# Nanobody against a bacterial DUF971 domain-containing protein

## Sequences

The target was a DUF971 domain-containing protein from Bacteria, a domain of unknown function. The binder was a single-domain antibody (nanobody, VHH) of 125 residues. Residue numbers run sequentially along each chain as shown, so they do not match the usual antibody numbering schemes.

Target: MDPKQIDTDDQGRLRISWKDGQTTHYTPRQLRLACPCAQCVEEWTGAKLLDPDTVPENILLLETELVGRYALNFKWSDFHSTGIFSFDMLRRMAGLEP

Starting binder: QVQLVESGGGSVQAGGSLRLSCAASGSTLSDYIVGWFRQAPGKEREGVAALSYSGGTTYYADSVKGRFTVSLDNAKNTVYLQMNSLKPEDTALYYCAAIPRIRLYDDTLVTSVYWGQGTQVTVSA

Predicted complex (target, then binder):
Amino acid sequence: MDPKQIDTDDQGRLRISWKDGQTTHYTPRQLRLACPCAQCVEEWTGAKLLDPDTVPENILLLETELVGRYALNFKWSDFHSTGIFSFDMLRRMAGLEP
Amino acid sequence: QVQLVESGGGSVQAGGSLRLSCAASGSTLSDYIVGWFRQAPGKEREGVAALSYSGGTTYYADSVKGRFTVSLDNAKNTVYLQMNSLKPEDTALYYCAAIPRIRLYDDTLVTSVYWGQGTQVTVSA
Repeated sequence: MDPKQIDTDDQGRLRISWKDGQTTHYTPRQLRLACPCAQCVEEWTGAKLLDPDTVPENILLLETELVGRYALNFKWSDFHSTGIFSFDMLRRMAGLEP
Repeated sequence: QVQLVESGGGSVQAGGSLRLSCAASGSTLSDYIVGWFRQAPGKEREGVAALSYSGGTTYYADSVKGRFTVSLDNAKNTVYLQMNSLKPEDTALYYCAAIPRIRLYDDTLVTSVYWGQGTQVTVSA
């Protein structure tokens, strides 16, 4: 499912309006804790490498970039920027079908 | 575009206070997430405190909660960081930052932070 619009809400959350009419919201911390990159998740086992206690409650999204036509990349205020968040993954995080 | 100029840094004894200011020109800060970041020698830049749009919600790093207060003066287009009970580990270069809203319909999905030049805070034991 493709997004129709991506923006930031008044609370600083990433907001995605989907072409199926649904809307999802993500805090910067929620996204950071879910980062799928090799520094945060063990590639073969899927085990979480990221310790959630190292992620500040006040973490912010500094940059958001479209990757191809299928994903987003983020840079957070801890300067982490190596994760690729597919739109399918973003929908699953919100309990929606891909 | 927004330009940010920090001031108010200096040297202080542990337990002292400083107030940092960040004056903005070019745009109204209420349209941004505005925050303070710091970088100590040999360490990564870290977030200290931030305000959501229009100063509605404040966020603080755990290491500064109860000691630091961030605030926005809309009339002066200036964000402040009041730093009380300063500790030697607060020694760092402090940066003001303004983070614009993401808007797909404005032709851009990539956002970049506007940074100030930084102001030095040194806390002696």

All structures here were computed, and the effect of each substitution was inferred from how a structure prediction model judged the interface; nothing was measured.

## The site on the target

In the starting model, the nanobody lay against two stretches of target strand, one around Q5 to T8 and the other around L62 to E65, with F79 and S77 at the edge. CDR3 made most of the contacts. Binder I102 packed against target I6, D7 and T64 and was hydrogen-bonded through its backbone to T8, while binder L104 paired backbone to backbone with I6. Binder I99 and V113 both sat on L62, V110 lay against E65, and R101 formed a salt bridge with D10. From CDR2, Y53 reached T8 and D10, and Y59 reached N58. Framework residues R45 and W115 covered F79, and F37 touched L62 and S77.

Each variant below was built on the working design, meaning the best design up to that point, and was compared with it.

## CDR2 and the first half of CDR3

If Y53->P, I99->W and V110->D were made together, the binder was predicted to bind the target much worse. The working design stayed as it was. Y53 had packed on target T8 and D10, I99 on L62, and V110 on E65. The model gave no reliable placement for the variant, so its new contacts could not be read. One plausible contributor was D110, which would bring a negative charge close to the acidic E65, but the three substitutions were not separated.

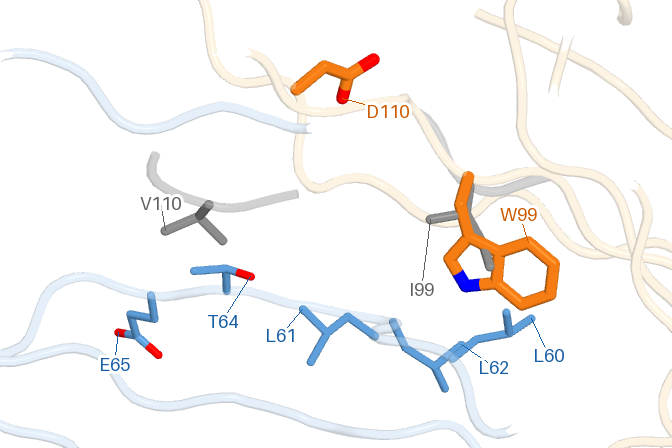
Close-up of I99->W and V110->D laid onto the earlier design's pose, with the old side chains in gray, the new ones in orange and target residues L60, L61, L62, T64 and E65 in blue. The close-ups each come from a single predicted structure, whose polar contacts are dashed; the text counts only contacts that most of the models share.

Entry note: the I99->F variant of this binder was predicted to bind the target about as tightly as the working design, which kept I99. The original isoleucine packed on target L62. F99 stayed on L62 and also touched E63, while binder Y59 picked up S77. In exchange, I102 lost its packing on I6 and D7, and V113 came away from L62. A likely reason for the even result was that phenylalanine is also hydrophobic and could still cover L62.

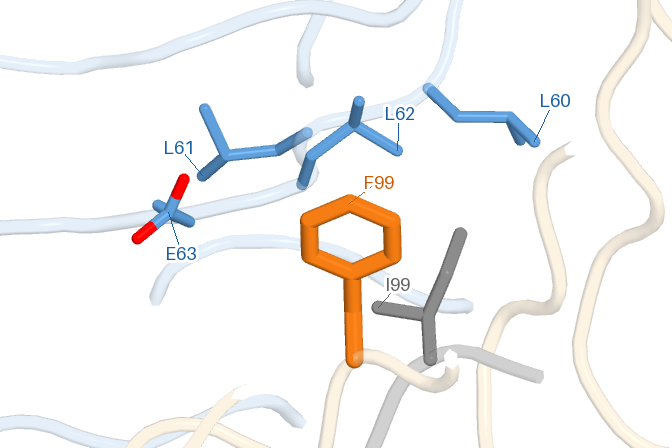
Close-up of I99->F with target residues L60, L61, L62 and E63.

I102->Y likely disfavored complex formation, and I102 was kept. This isoleucine sat in the middle of the interface, packed on target I6, D7 and T64, with its backbone hydrogen-bonded to T8. The tyrosine variant had no pose that could be trusted, so the fate of those contacts was unknown. The larger, more polar side chain may simply have suited the space less well.

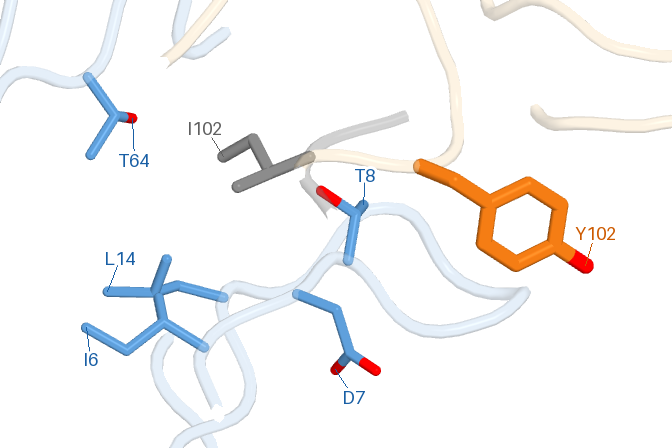
Close-up of I102->Y laid onto the earlier design's pose, with target residues I6, D7, T8, L14 and T64.

## The CDR3 stretch facing L66 and G68

For the L109->R variant, the interface with the target was predicted to bind far better, and R109 became part of the working design. L109 had made only loose contact with target T64, E65 and L66. R109 paired backbone to backbone with L66, packed on it, and used its side chain to hydrogen-bond to the backbone of G68. Elsewhere, binder R101 gained packing on T8, I102 on L14, and L104 on T64. The gain probably owed something to arginine's long, polar side chain, which could form a hydrogen bond that leucine cannot.

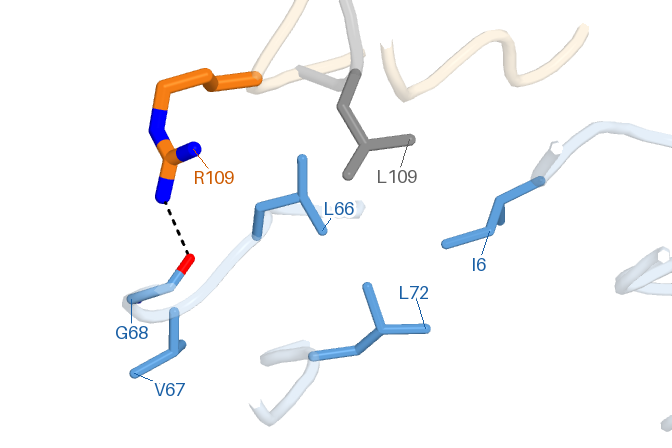
Close-up of L109->R with target residues I6, L66, V67, G68 and L72.

The likely effect of making R109->I, V110->S and S112->F together was that binding got much weaker, so none was adopted. In the working design, R109 held L66 and G68, V110 packed on E63 and E65, and S112 packed on and hydrogen-bonded to E63. In the variant, I109 kept only loose contact with T64, E65 and L66, and neither S110 nor F112 held a steady contact with the target. The T111 side chain gained a hydrogen bond to the backbone of T64, but V113 lost its backbone pairing with L62. Isoleucine could not replace arginine's polar contact with G68, though the blame could not be assigned to one position.

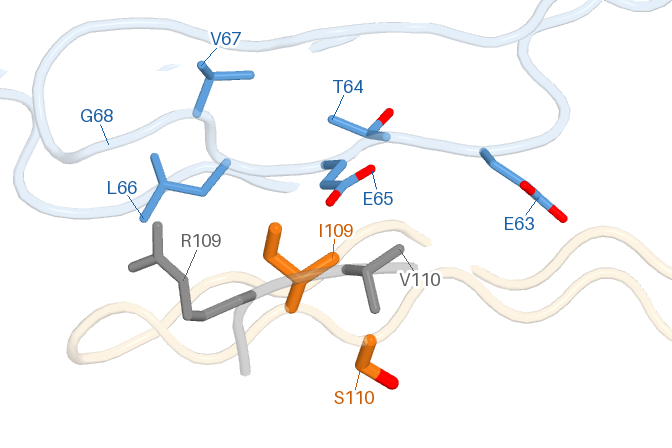
Close-up of R109->I and V110->S with target residues E63, T64, E65, L66, V67 and G68.

## The residues over L62, I6 and T8

If I99->T was made, the binder was predicted to bind the target much worse, and I99 stayed. By this stage I99 packed on both L60 and L62 of the target. No dependable pose was available for T99. Threonine is smaller and more polar than isoleucine, so it was probably a poorer cover for two leucines, whereas phenylalanine at the same position had cost nothing noticeable.

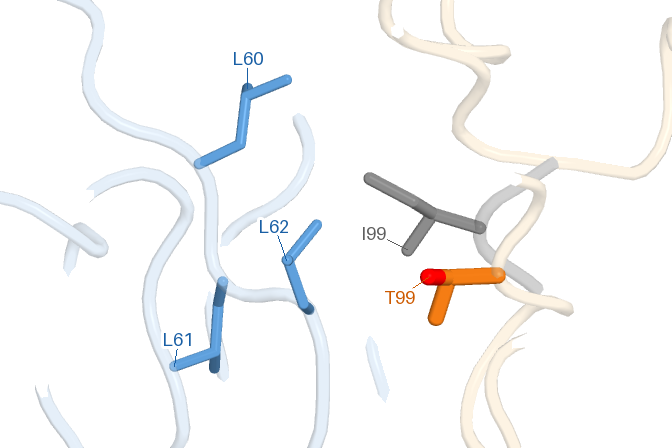
Close-up of I99->T with target residues L60, L61 and L62.

Entry note: the I102->R variant of this binder was predicted to bind the target far less tightly than the working design, and it was dropped. I102 now packed on target I6, D7, L14 and T64 while its backbone bonded to T8. The arginine variant could not be placed with confidence. A long, charged side chain was probably a poor match for the hydrophobic I6 and L14, even with the acidic D7 close by.

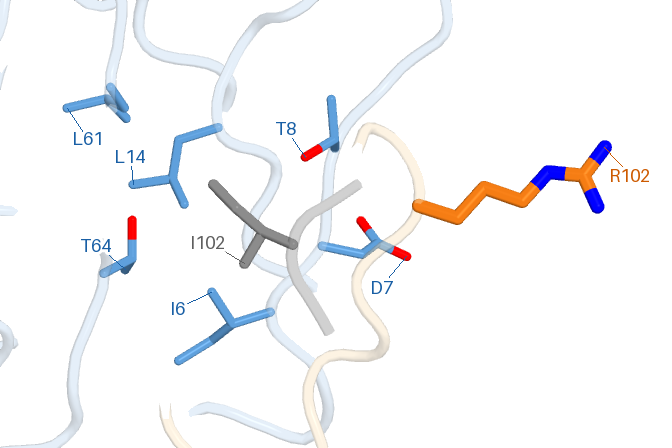
Close-up of I102->R laid onto the earlier design's pose, with target residues I6, D7, T8, L14, L61 and T64.

Y59->Q, R101->N and Y105->F, made together, likely disfavored complex formation strongly, and the working design was unchanged. Y59 had packed on target N58, and Q59 hydrogen-bonded to it instead. R101 had packed on T8 and bonded through its side chain to the backbone of D9; N101 kept only the packing. Y105 had packed on P3, K4 and L66, with a side-chain hydrogen bond to the backbone of P3, but F105 touched only Q5. Two polar contacts were therefore lost, which may have contributed, although the share of each substitution was unknown.

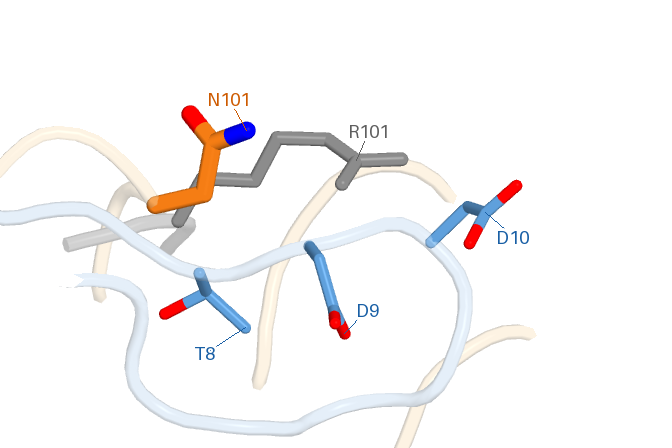
Close-up of R101->N with target residues T8, D9 and D10.

For the V113->Y variant, the interface with the target was predicted to bind far worse, so V113 was retained. The valine packed on target L62 and paired with it backbone to backbone. The model gave no clear position for Y113. The much larger aromatic side chain may have been hard to fit where a small residue had lain close to the strand.

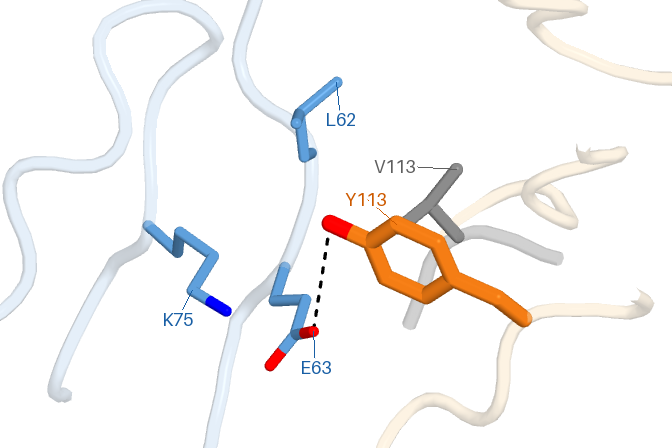
Close-up of V113->Y with target residues L62, E63 and K75.

## Both arms of CDR3

The likely effect of combining Y59->H, R103->E and R109->I was that binding got much weaker, and the working design kept all three original residues. Y59 had packed on target N58, R103 had only grazed I6, and R109 had held L66 and G68. None of the replacements had a trustworthy position. Losing arginine's polar reach at 109 was a plausible part of the cause, but the other two changes could also have mattered.

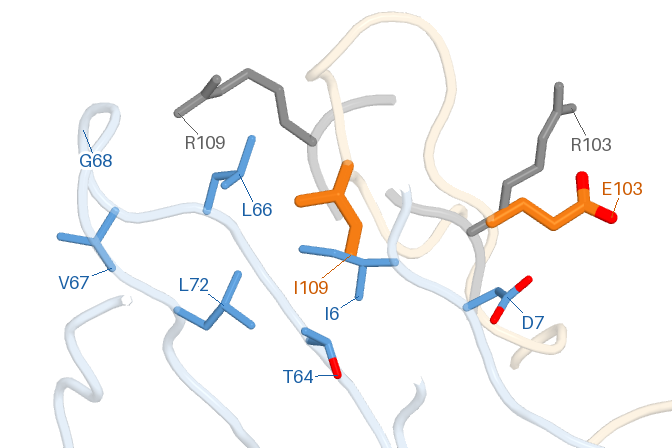
Close-up of R109->I and R103->E with target residues I6, D7, T64, L66, V67, G68 and L72.

If T111->W was made, the binder was predicted to bind the target worse, and T111 stayed. The backbone pairing between position 111 and target T64 survived the change, and the large new side chain added no listed contact of its own. The only other difference was that binder I102 lost its packing on L14. These contacts did not fully explain the result.

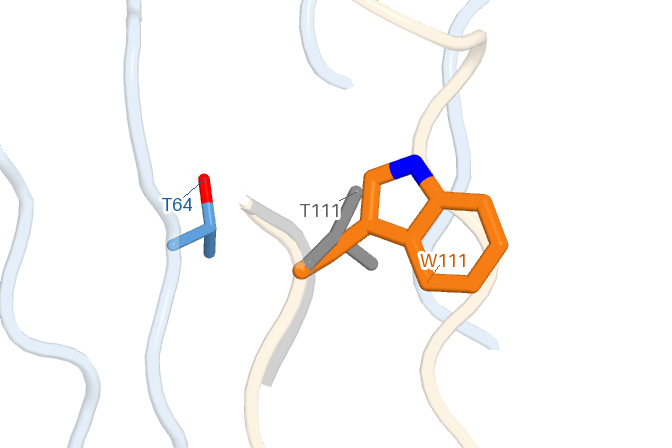
Close-up of T111->W with target residue T64.

Entry note: the I102->V, L104->Y, R109->K variant of this binder was predicted to bind the target far less tightly than the working design, and it was not carried forward. V102 still packed on I6, D7, L14 and T64 but kept only part of its backbone bonding to T8. Y104 stayed paired with I6 and lost packing on T64 and E65. K109 gave up its contacts with L66 and G68 for packing on T64 and E65. Binder V110 also came away from E63 and E65. Lysine, though positively charged like arginine, did not reproduce its contacts here, which may have been part of the loss.

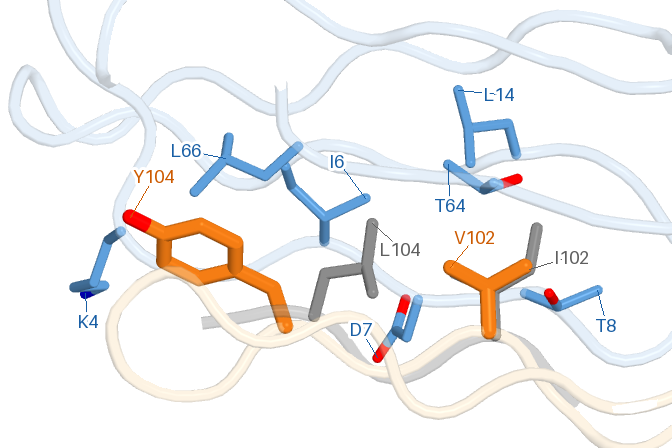
Close-up of I102->V and L104->Y with target residues K4, I6, D7, T8, L14, T64 and L66.

## The CDR3 stretch facing E63 and E65

T108->V, V110->R and V113->T, made together, likely favored complex formation, and all three joined R109 in the working design. Position 108 only skimmed target L66 before and after. V110 had packed on E63 and E65; R110 formed salt bridges with both. T113 kept the backbone pairing and packing on L62 and added a side-chain hydrogen bond to the backbone of L62. Binder S112 lost its hydrogen bond to E63 but still packed there. The new pairing of opposite charges was a reasonable explanation for the gain, though the three substitutions were never tested apart.

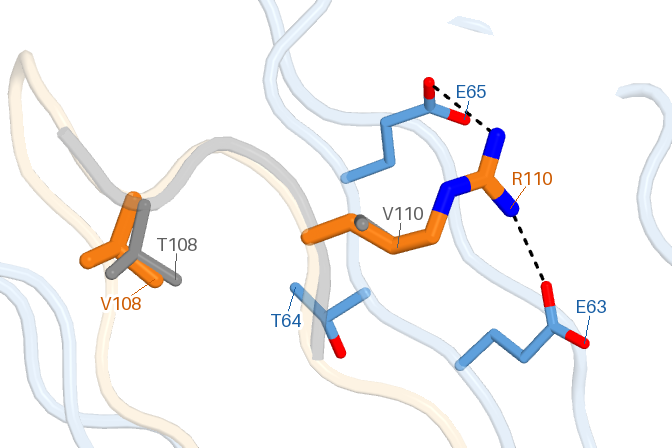
Close-up of V110->R and T108->V with target residues E63, T64 and E65.

For the R109->K, T111->H, S112->Y variant, the interface with the target was predicted to bind worse, so the working design stood. K109 kept the backbone pairing and packing on L66 but lost the hydrogen bond to G68. H111 added packing on T64, and Y112 packed on E63 as S112 had. Elsewhere, I102 lost T64, and R110 lost its salt bridge with E65. The weakened polar contacts may have outweighed the added packing, but no single substitution could be held responsible.

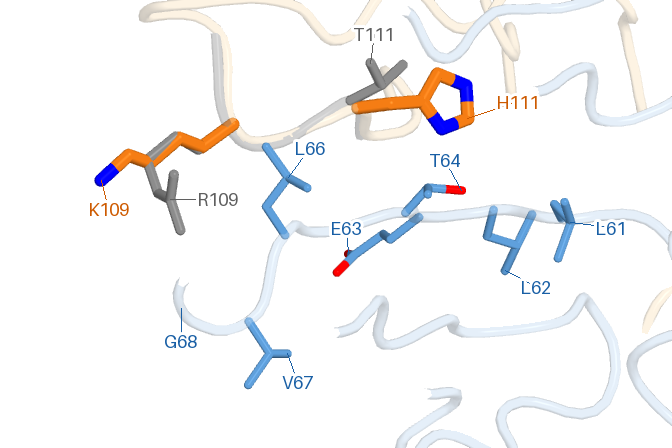
Close-up of R109->K and T111->H with target residues L61, L62, E63, T64, L66, V67 and G68.

The likely effect of R103->I, R109->V and R110->N together was that binding got much weaker, and the three arginines were kept. R103 had barely met I6 and D7, R109 had held L66 and G68, and R110 had bridged E63 and E65. The variant could not be placed reliably. Removing positive charge opposite two glutamates probably hurt, although the loss at 109 was mixed in with it.

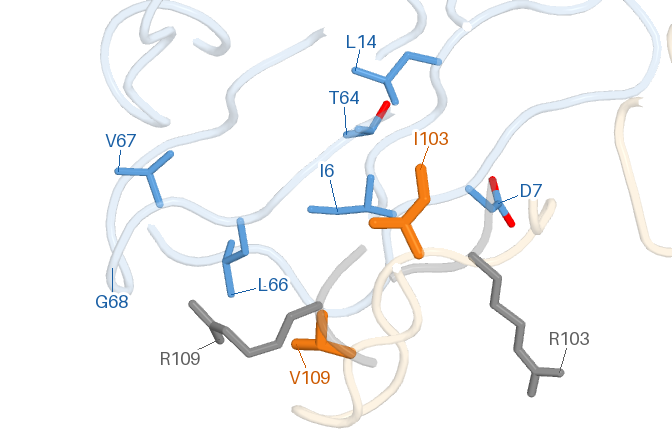
Close-up of R103->I and R109->V with target residues I6, D7, L14, T64, L66, V67 and G68.

## Single positions at 104, 102 and 109

If L104->F was made, the binder was predicted to bind the target worse, and L104 was kept. The leucine paired with I6 through its backbone and packed on I6, T64 and L66. F104 preserved all of this and added E65 and L72, while binder R101 gained a salt bridge with D10. Only the packing of I102 on L14 was lost. On contacts alone the variant looked richer, so the contacts did not explain its lower ranking.

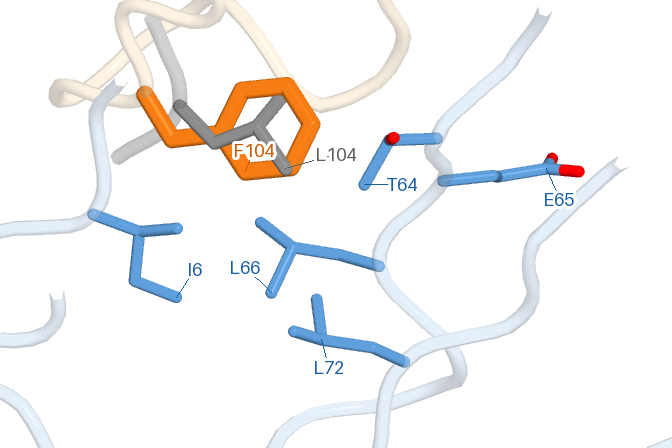
Close-up of L104->F with target residues I6, T64, E65, L66 and L72.

Entry note: the I102->M variant of this binder was predicted to bind the target less tightly than the working design, which kept I102. M102 retained the backbone bonds to T8 and the packing on D7, L14 and T64, but lost I6. Binder R101 again gained a salt bridge with D10. The longer, more flexible methionine may have filled the space less neatly than isoleucine.

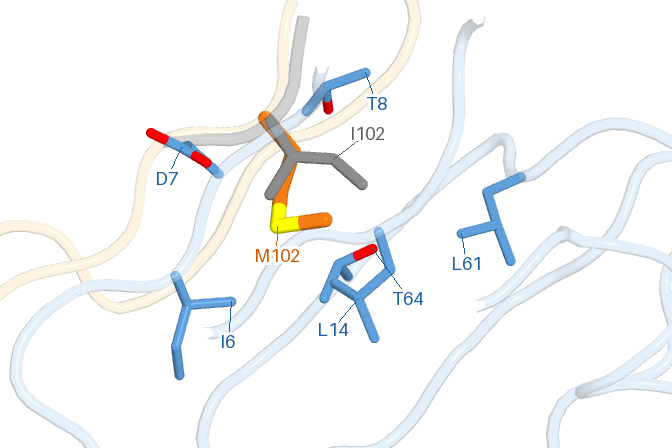
Close-up of I102->M with target residues I6, D7, T8, L14, L61 and T64.

R109->L likely disfavored complex formation, and R109 stayed. The leucine kept both the backbone pairing and the packing on L66. What disappeared was the side-chain hydrogen bond to the backbone of G68, which leucine cannot make, and that was the most likely reason for the drop.

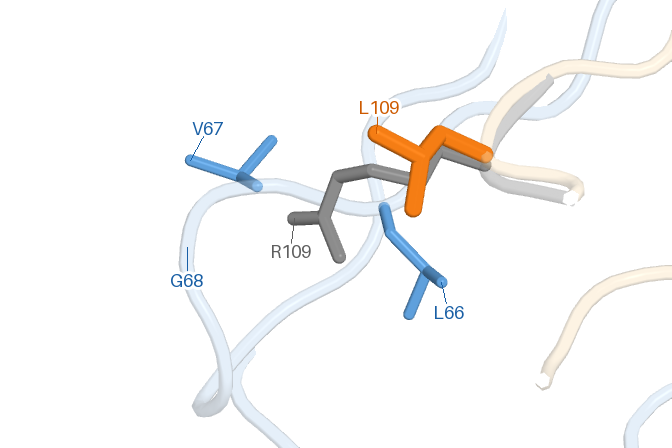
Close-up of R109->L with target residues L66, V67 and G68.

## Final design

The best design overall was the one carrying T108->V, L109->R, V110->R and V113->T. It was predicted to bind far better than the starting nanobody, and its modelled interface was confident.

Final binder: QVQLVESGGGSVQAGGSLRLSCAASGSTLSDYIVGWFRQAPGKEREGVAALSYSGGTTYYADSVKGRFTVSLDNAKNTVYLQMNSLKPEDTALYYCAAIPRIRLYDDVRRTSTYWGQGTQVTVSA

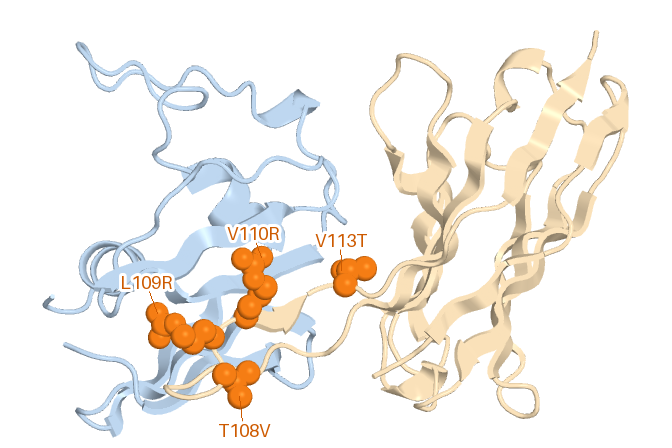
The whole final complex, with the target in pale blue, the binder in pale orange and the side chains that differ from the start as orange spheres.

## What this target wants from a binder

The predictions favored a CDR3 that ran along the target's strands, pairing by backbone with I6, T8, L62, T64 and L66, with side chains matched to what lay opposite.

Position 109 gave the clearest lesson. Arginine there, reaching the backbone of G68, was favored over leucine in both directions of the exchange. Isoleucine, valine and lysine appeared only in weaker combinations.

Position 102 favored isoleucine against I6 and L14. Tyrosine, arginine and methionine each ranked lower alone, and valine did so in company. Position 99 favored a hydrophobic side chain over L60 and L62: isoleucine and phenylalanine were about equal, threonine was much poorer, and tryptophan was seen only in a losing combination.

Opposite E63 and E65, the predictions favored positive charge at position 110. Arginine arrived there in a successful combination, while aspartate, serine and asparagine each featured in unsuccessful ones, so the support was consistent but indirect. Position 113 favored a small residue beside L62. Valine and threonine both served, and tyrosine was strongly disfavored.

Leucine at 104 and threonine at 111 were best left alone, since larger aromatic replacements ranked lower even when the backbone pairing survived. Changes at 53, 59, 101, 103, 105 and 112 were tried only in losing combinations, which argues for caution rather than a firm rule. Extra contacts were also a poor guide on their own: the salt bridge between binder R101 and target D10 appeared in two variants that were predicted to bind worse.